Interviewer: The target is a DsbA family protein from Actinomycetota.

Target sequence: MSAERLGSAPLPALRPEDHVRGPADGRLVVVYADFECPFCAAVEVRLRDLPLRIAFRHFPVTTSHPRAMAAACAAEAAHRQGAFWAMHDALFADQGRLDDPHLWARAERLGLDAAAFDADRRSEAVHARVSGDFRTGIRAGVVTTPTLFVDGHRHSGRPSAELWALLA

Starting minibinder sequence: GAEERRMKIDTFELVLQYYEEDVHPDDEDLLEDIRRHKGKLRALAARPADDPALDRPIPILLERVRALAREAERLAEARARQ

This is the structural model for those sequences.
Amino acid sequence: MSAERLGSAPLPALRPEDHVRGPADGRLVVVYADFECPFCAAVEVRLRDLPLRIAFRHFPVTTSHPRAMAAACAAEAAHRQGAFWAMHDALFADQGRLDDPHLWARAERLGLDAAAFDADRRSEAVHARVSGDFRTGIRAGVVTTPTLFVDGHRHSGRPSAELWALLA
Amino acid sequence: GAEERRMKIDTFELVLQYYEEDVHPDDEDLLEDIRRHKGKLRALAARPADDPALDRPIPILLERVRALAREAERLAEARARQ
Repeated sequence: MSAERLGSAPLPALRPEDHVRGPADGRLVVVYADFECPFCAAVEVRLRDLPLRIAFRHFPVTTSHPRAMAAACAAEAAHRQGAFWAMHDALFADQGRLDDPHLWARAERLGLDAAAFDADRRSEAVHARVSGDFRTGIRAGVVTTPTLFVDGHRHSGRPSAELWALLA
Repeated sequence: GAEERRMKIDTFELVLQYYEEDVHPDDEDLLEDIRRHKGKLRALAARPADDPALDRPIPILLERVRALAREAERLAEARARQ
């Protein structure tokens, strides 16, 4: 997918609550993604291998993906215990196992307080955080996952070879 | 591919559903357009996802979904300035 420009739609700016990893001086990539989207999993693997400053935002496509919201909430519950990126990677690593027992098992494997994790992932506050990310994506013109914002441009869908060359 | 087509159709519908719920009720023409395009997306979603005839209408609907989103944001912005 080539870069697309929406007229006056605001571009996402980093927020203090954004989940960020990678070198602080790396090229900033803001990723809107869905834990049940296989294209997102492929993109996340490639992004992780590059020296990029990556900000992750939730965009659960609940019309297609019945477990996407629950997986996003699991990642936020893990965040509350300092393990956002570990859970993020574990969710994308096995997208066929996002039912409640497998979400619980990931929390145990990561050494999290499983009871707190289970309560937090069901909480209204966690759901509101995920929904808030979704709304920022809608307002920024996200219409598919993954969508990457790089150098002020929106890249919808699977990144083109040209985008990958820019990011290397 | 069939999975990409299905993903796009479902995502476009989700975007229109968001705006249908967010748009001011007095913006009646915009609401009618949103509902009409949701109907078109549901009709496409009822077709087999591997139907190559879907390749033509999907980009057209993407542009219309984006146009409706831009209009919704313009109207919301205008109301916020009042």

All structures and binding outcomes here come from computation, not from experimental measurement.

Trial 1 makes two changes in the binder's helix 1, D10Y and T11Y. What happens?

Designer: The pair is predicted to impair binding, so the starting design remains the current lead. Binder Asp10 hydrogen-bonds to target Thr63 and Ser64, while binder Thr11 rests against target Val143 and Thr144. Neither tyrosine can be placed reliably. The rings may be too bulky, but the trial cannot separate their effects.

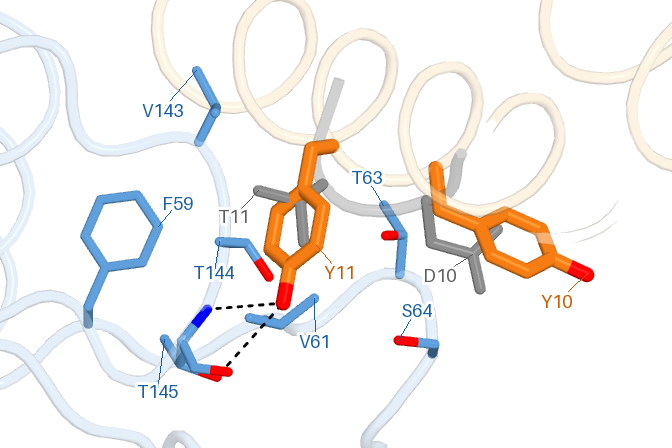
D10Y and T11Y, with old side chains in gray, new ones in orange, and target residues including Thr63, Ser64, Val143 and Thr144 in blue. Each close-up shows one of several predicted models, with close polar atoms joined by dashes; the text goes by what most predictions agree on, which may be fewer bonds.

Interviewer: What about trial 2, M7H in the same helix?

Designer: Predicted binding is much stronger, and this becomes the current lead. Met7 lay against target Cys37 and His65. His7 contacts target Cys37, Phe39 and Val61, and hydrogen-bonds to both the backbone and side chain of target Thr145. The likely benefit is a ring that combines packing with polar bonds that methionine is poorly suited to make. Elsewhere, binder Thr11 now reaches target Val61, and binder Arg66 gains a hydrogen bond to target Ser156.

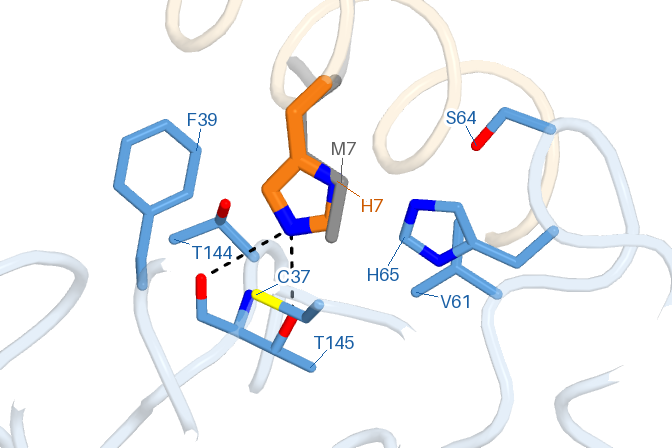
M7H among target Cys37, Phe39, Val61, His65 and Thr145.

Interviewer: Trial 3 is E3A, near the start of helix 1. How does it fare?

Designer: It is predicted to be tolerated, without a gain, so Glu3 stays. The glutamate leans on target Phe39, which alanine only grazes. That contact appears to contribute little.

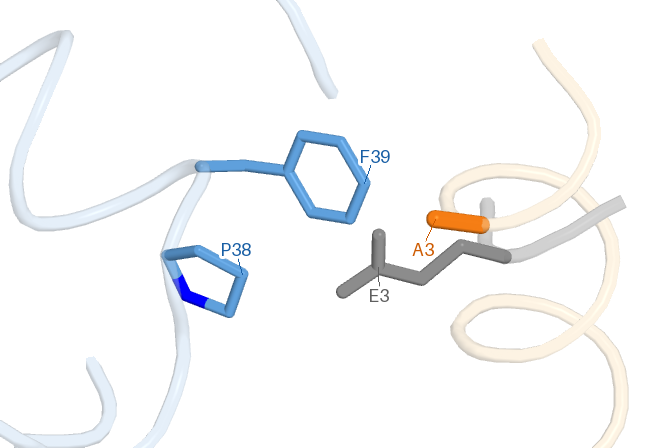
E3A beside target Pro38 and Phe39.

Interviewer: And E13I, further along that helix, in trial 4?

Designer: Predicted binding is about the same, and the change is not kept. Glu13 has no consistent partner in the current lead, and isoleucine merely brushes target Thr63, so its hydrophobic surface probably finds little to cover.

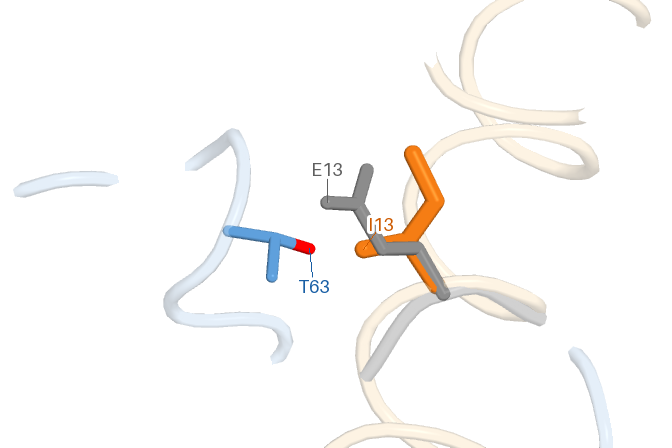
E13I next to target Thr63.

Interviewer: Trial 5 combines Y19W in helix 1 with L62Q in helix 3. What is the result?

Designer: Together they are predicted to be advantageous, and both enter the current lead. Trp19 contacts target Ile138 as tyrosine did, and Gln62 contacts target Val143 as leucine did. Binder Arg66 also settles against target Arg154. With the changed residues keeping their partners, the contacts offer no clear explanation, and neither change can take the credit alone.

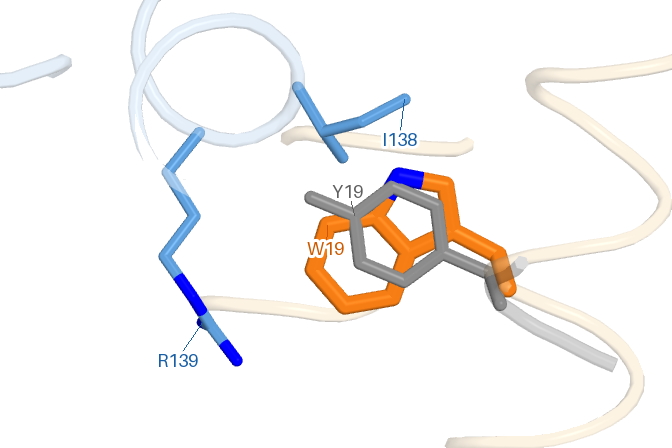
Y19W with target Ile138 and Arg139.

Interviewer: What do E4M and K8E, both in helix 1, do in trial 6?

Designer: They are predicted to be tolerated, and the current lead stands. Binder Glu4 touches target Phe39 and forms a salt bridge with target Arg158. Methionine keeps the first contact and trades the bridge for contact with target Gly157. Binder position 8 only skims target Thr144 with either charge. The bridge seems dispensable, though compensating effects are possible.

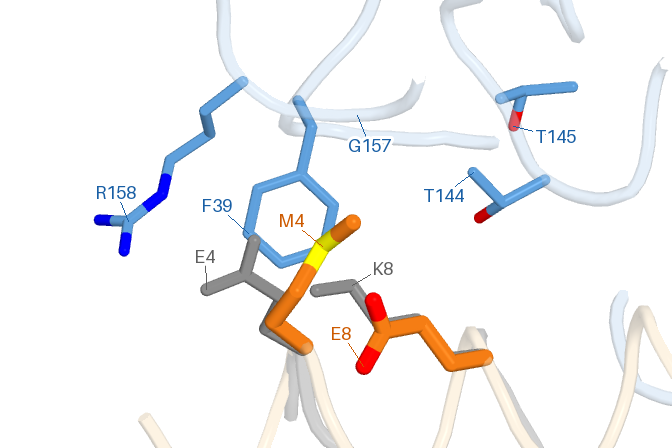
E4M and K8E near target Phe39, Thr144, Gly157 and Arg158.

Interviewer: Trial 7 returns to binder position 19 with W19L. How does that compare?

Designer: It is predicted to improve binding, and Leu19 is carried forward. Tryptophan sat against target Ile138, which leucine hardly reaches. Meanwhile, binder Glu13 gains contact with target Thr63, and binder Arg66 with target Gly141. The local contact does not explain the gain, but a smaller side chain may let the helices seat better elsewhere.

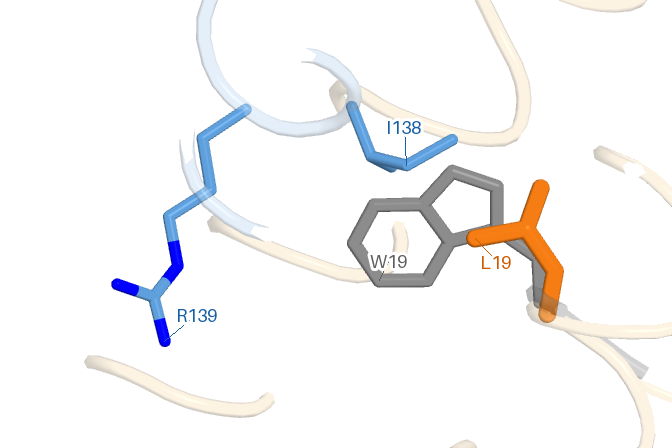
W19L alongside target Ile138 and Arg139.

Interviewer: What follows from T11W, in helix 1, in trial 8?

Designer: It is predicted to be severely damaging, so Thr11 is retained. Threonine nestles among target Val61, Val143 and Thr144, whereas tryptophan has no dependable modelled position. The site probably lacks room for a large ring, which would also fit the earlier pair containing T11Y.

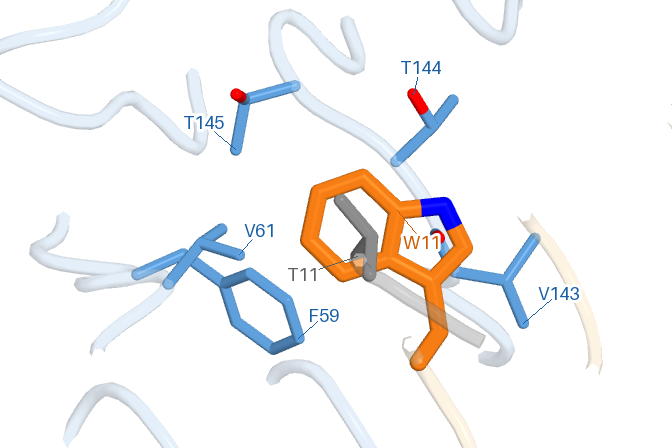
T11W with target Phe59, Val61, Val143, Thr144 and Thr145.

Interviewer: Trial 9 is P57E, in helix 3. What is its effect?

Designer: Predicted binding is essentially unchanged, and Pro57 stays. Neither proline nor glutamate makes a lasting contact with the target, which likely explains why such different chemistry matters so little.

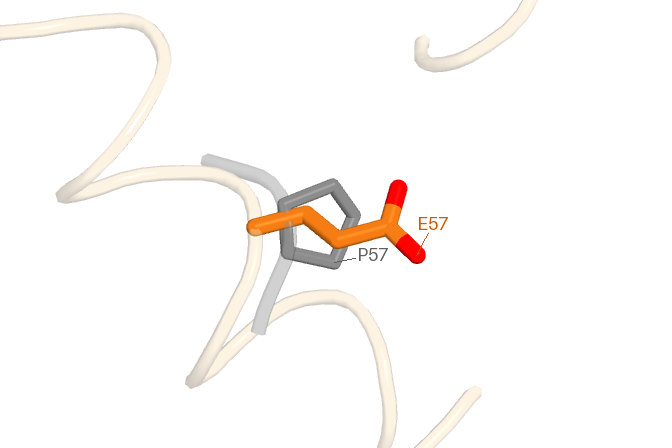
P57E, with no target residue near enough to be drawn.

Interviewer: And R66Q, also in helix 3, in trial 10?

Designer: It is predicted to be tolerated but is not adopted. Both side chains hydrogen-bond to the backbone of target Gly141 and lie against that residue and target Val143. Glutamine loses the hydrogen bond to target Ser156 and the contact with target Arg154, but also removes a positive charge from beside that arginine. Binder His7 adds packing with target Thr145, as do binder Val15 and Val65 with target Val143. These gains and losses may cancel.

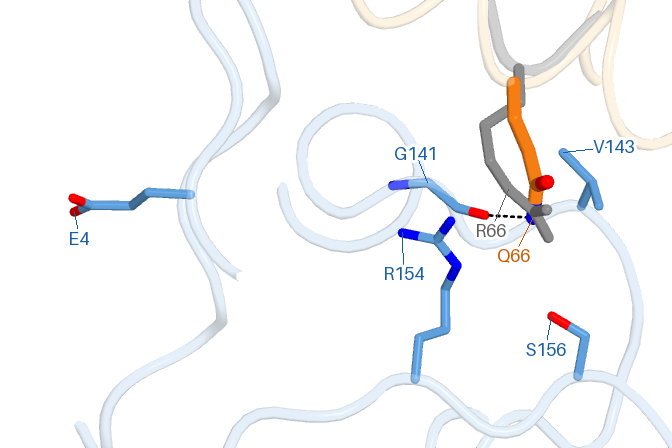
R66Q amid target Glu4, Gly141, Val143, Arg154 and Ser156.

Interviewer: Trial 11 reverses a charge in helix 1 with E13R. What comes of it?

Designer: Predicted binding holds level, so the current lead keeps Glu13. Both residues contact target Thr63, and arginine adds a hydrogen bond to its backbone. One bond from a flexible side chain may not repay the cost of holding it still.

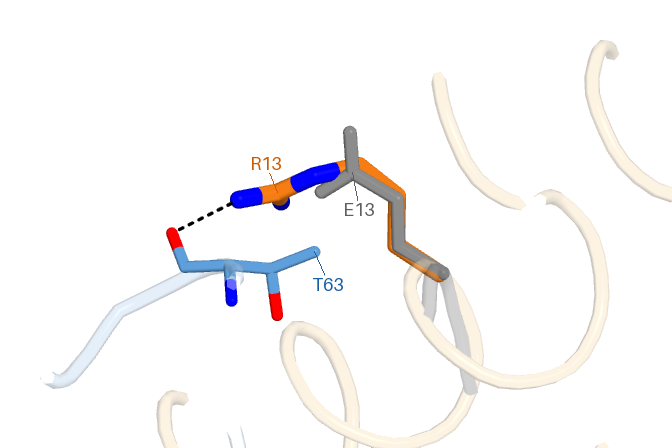
E13R beside target Thr63.

Interviewer: How does the neighbouring change, F12M, do in trial 12?

Designer: Predicted binding is stronger, and Met12 joins the current lead. Phenylalanine pressed against target Val143, while methionine makes only glancing contact. Binder Val65 now meets that valine, and binder Glu63 no longer sits close to the similarly charged target Glu4. Removing the rigid ring may allow helix 3 a better fit.

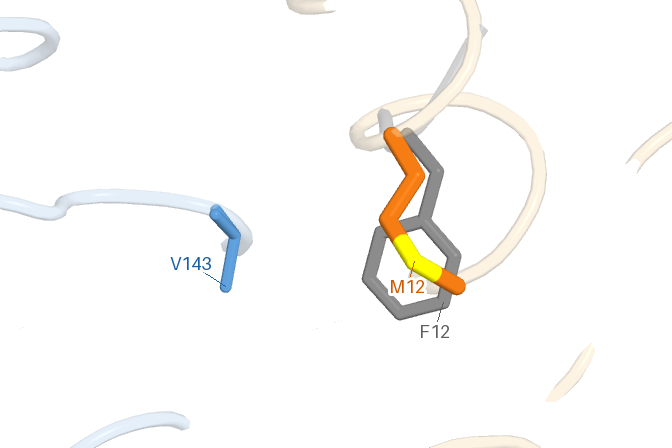
F12M next to target Val143.

Interviewer: Trial 13 adds one carbon in helix 1 with V15I. What happens?

Designer: The change is predicted to be neutral, and Val15 remains. Valine contacts target Ile138, and isoleucine also reaches target Phe59 and Val143. However, binder Val65 loses its contact with target Val143, so packing may simply be redistributed.

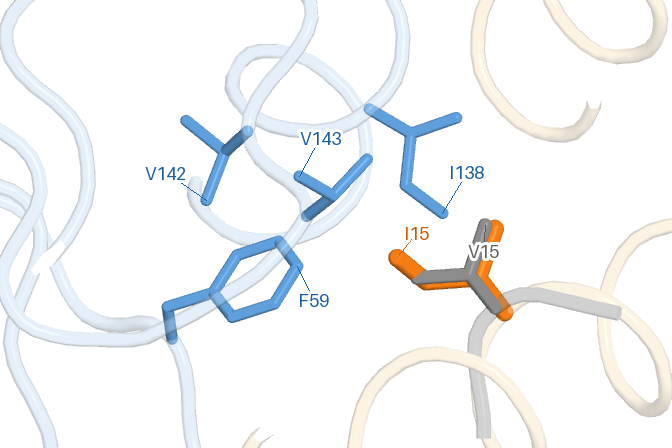
V15I among target Phe59, Ile138, Val142 and Val143.

Interviewer: What about E3K, early in helix 1, in trial 14?

Designer: It is predicted to be tolerated, leaving the current lead in place. Lysine scarcely meets target Phe39, on which glutamate rests. Together with E3A, this suggests that charge matters little here.

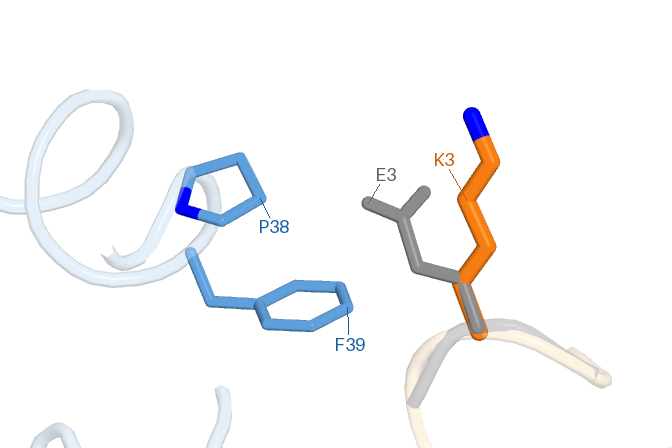
E3K near target Pro38 and Phe39.

Interviewer: Trial 15 applies E13R again, now with Met12 in the binder. How does it compare?

Designer: Predicted binding is again about the same, and the change is left out. Glu13 touches target Thr63, but this time arginine has no stable partner, suggesting that its earlier hydrogen bond is easily lost.

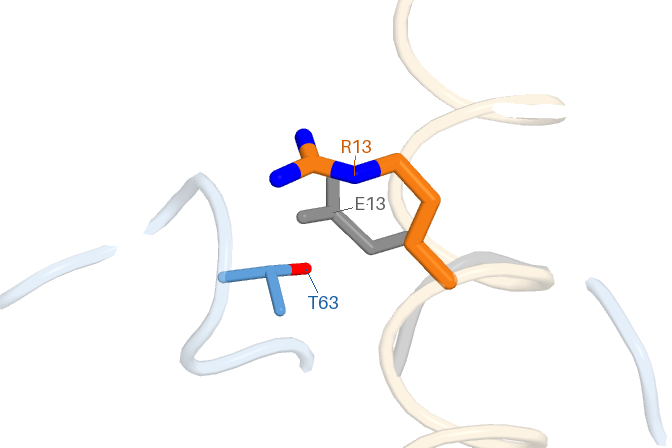
E13R shown with target Thr63.

Interviewer: Trial 16 pairs E13R in helix 1 with E73N in helix 3. What is the outcome?

Designer: The pair is predicted to be tolerated, and neither change is kept. Arg13 again lacks glutamate's contact with target Thr63. Binder Glu73 lies against target Arg139 and forms a salt bridge with it. Asparagine preserves the packing and hydrogen-bonds to that residue's backbone instead, so one polar interaction may substitute for another.

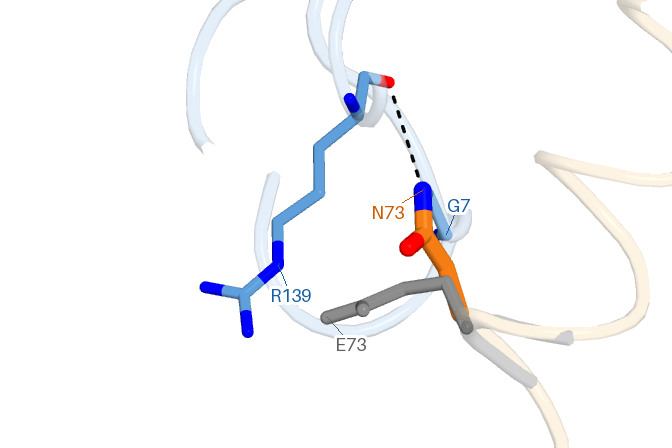
E73N with target Gly7 and Arg139.

Interviewer: Which design is best overall?

Designer: The one from trial 12, whose predicted binding is much stronger than the start's, with a confidently modelled interface. It carries M7H, F12M, L62Q and Y19L, the last reached by way of tryptophan.

Its sequence is: GAEERRHKIDTMELVLQYLEEDVHPDDEDLLEDIRRHKGKLRALAARPADDPALDRPIPILQERVRALAREAERLAEARARQ

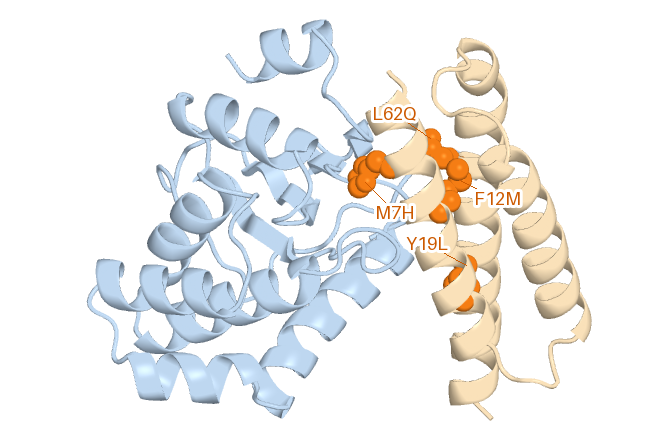
The whole final complex, with the target in pale blue, the binder in pale orange, and side chains that differ from the start as orange spheres.

Interviewer: What does this target want from a binder?

Designer: On helix 1, the predictions most clearly favor histidine at position 7, packed among target Cys37, Phe39 and Val61 and hydrogen-bonded to target Thr145. They also favor a small residue such as threonine at 11. Binder Asp10 meets target Thr63 and Ser64, while binder Leu14, Val15 and Tyr18 cover a hydrophobic surface formed by target Val61, Phe134 and Ile138. The roles of binder positions 14 and 18 rest on modelled contacts alone.

On helix 3, binder Gln62 and Val65 contact target Val143. Polar side chains suit position 66, which bonds to the backbone of target Gly141, and position 73, which engages target Arg139, though neither appears to need a charge.

The predictions favor methionine over phenylalanine at binder position 12 and leucine over tryptophan at 19, and show little preference among the residues tried at 3, 13 and 57. Above all, they favor keeping bulky aromatic rings out of position 11.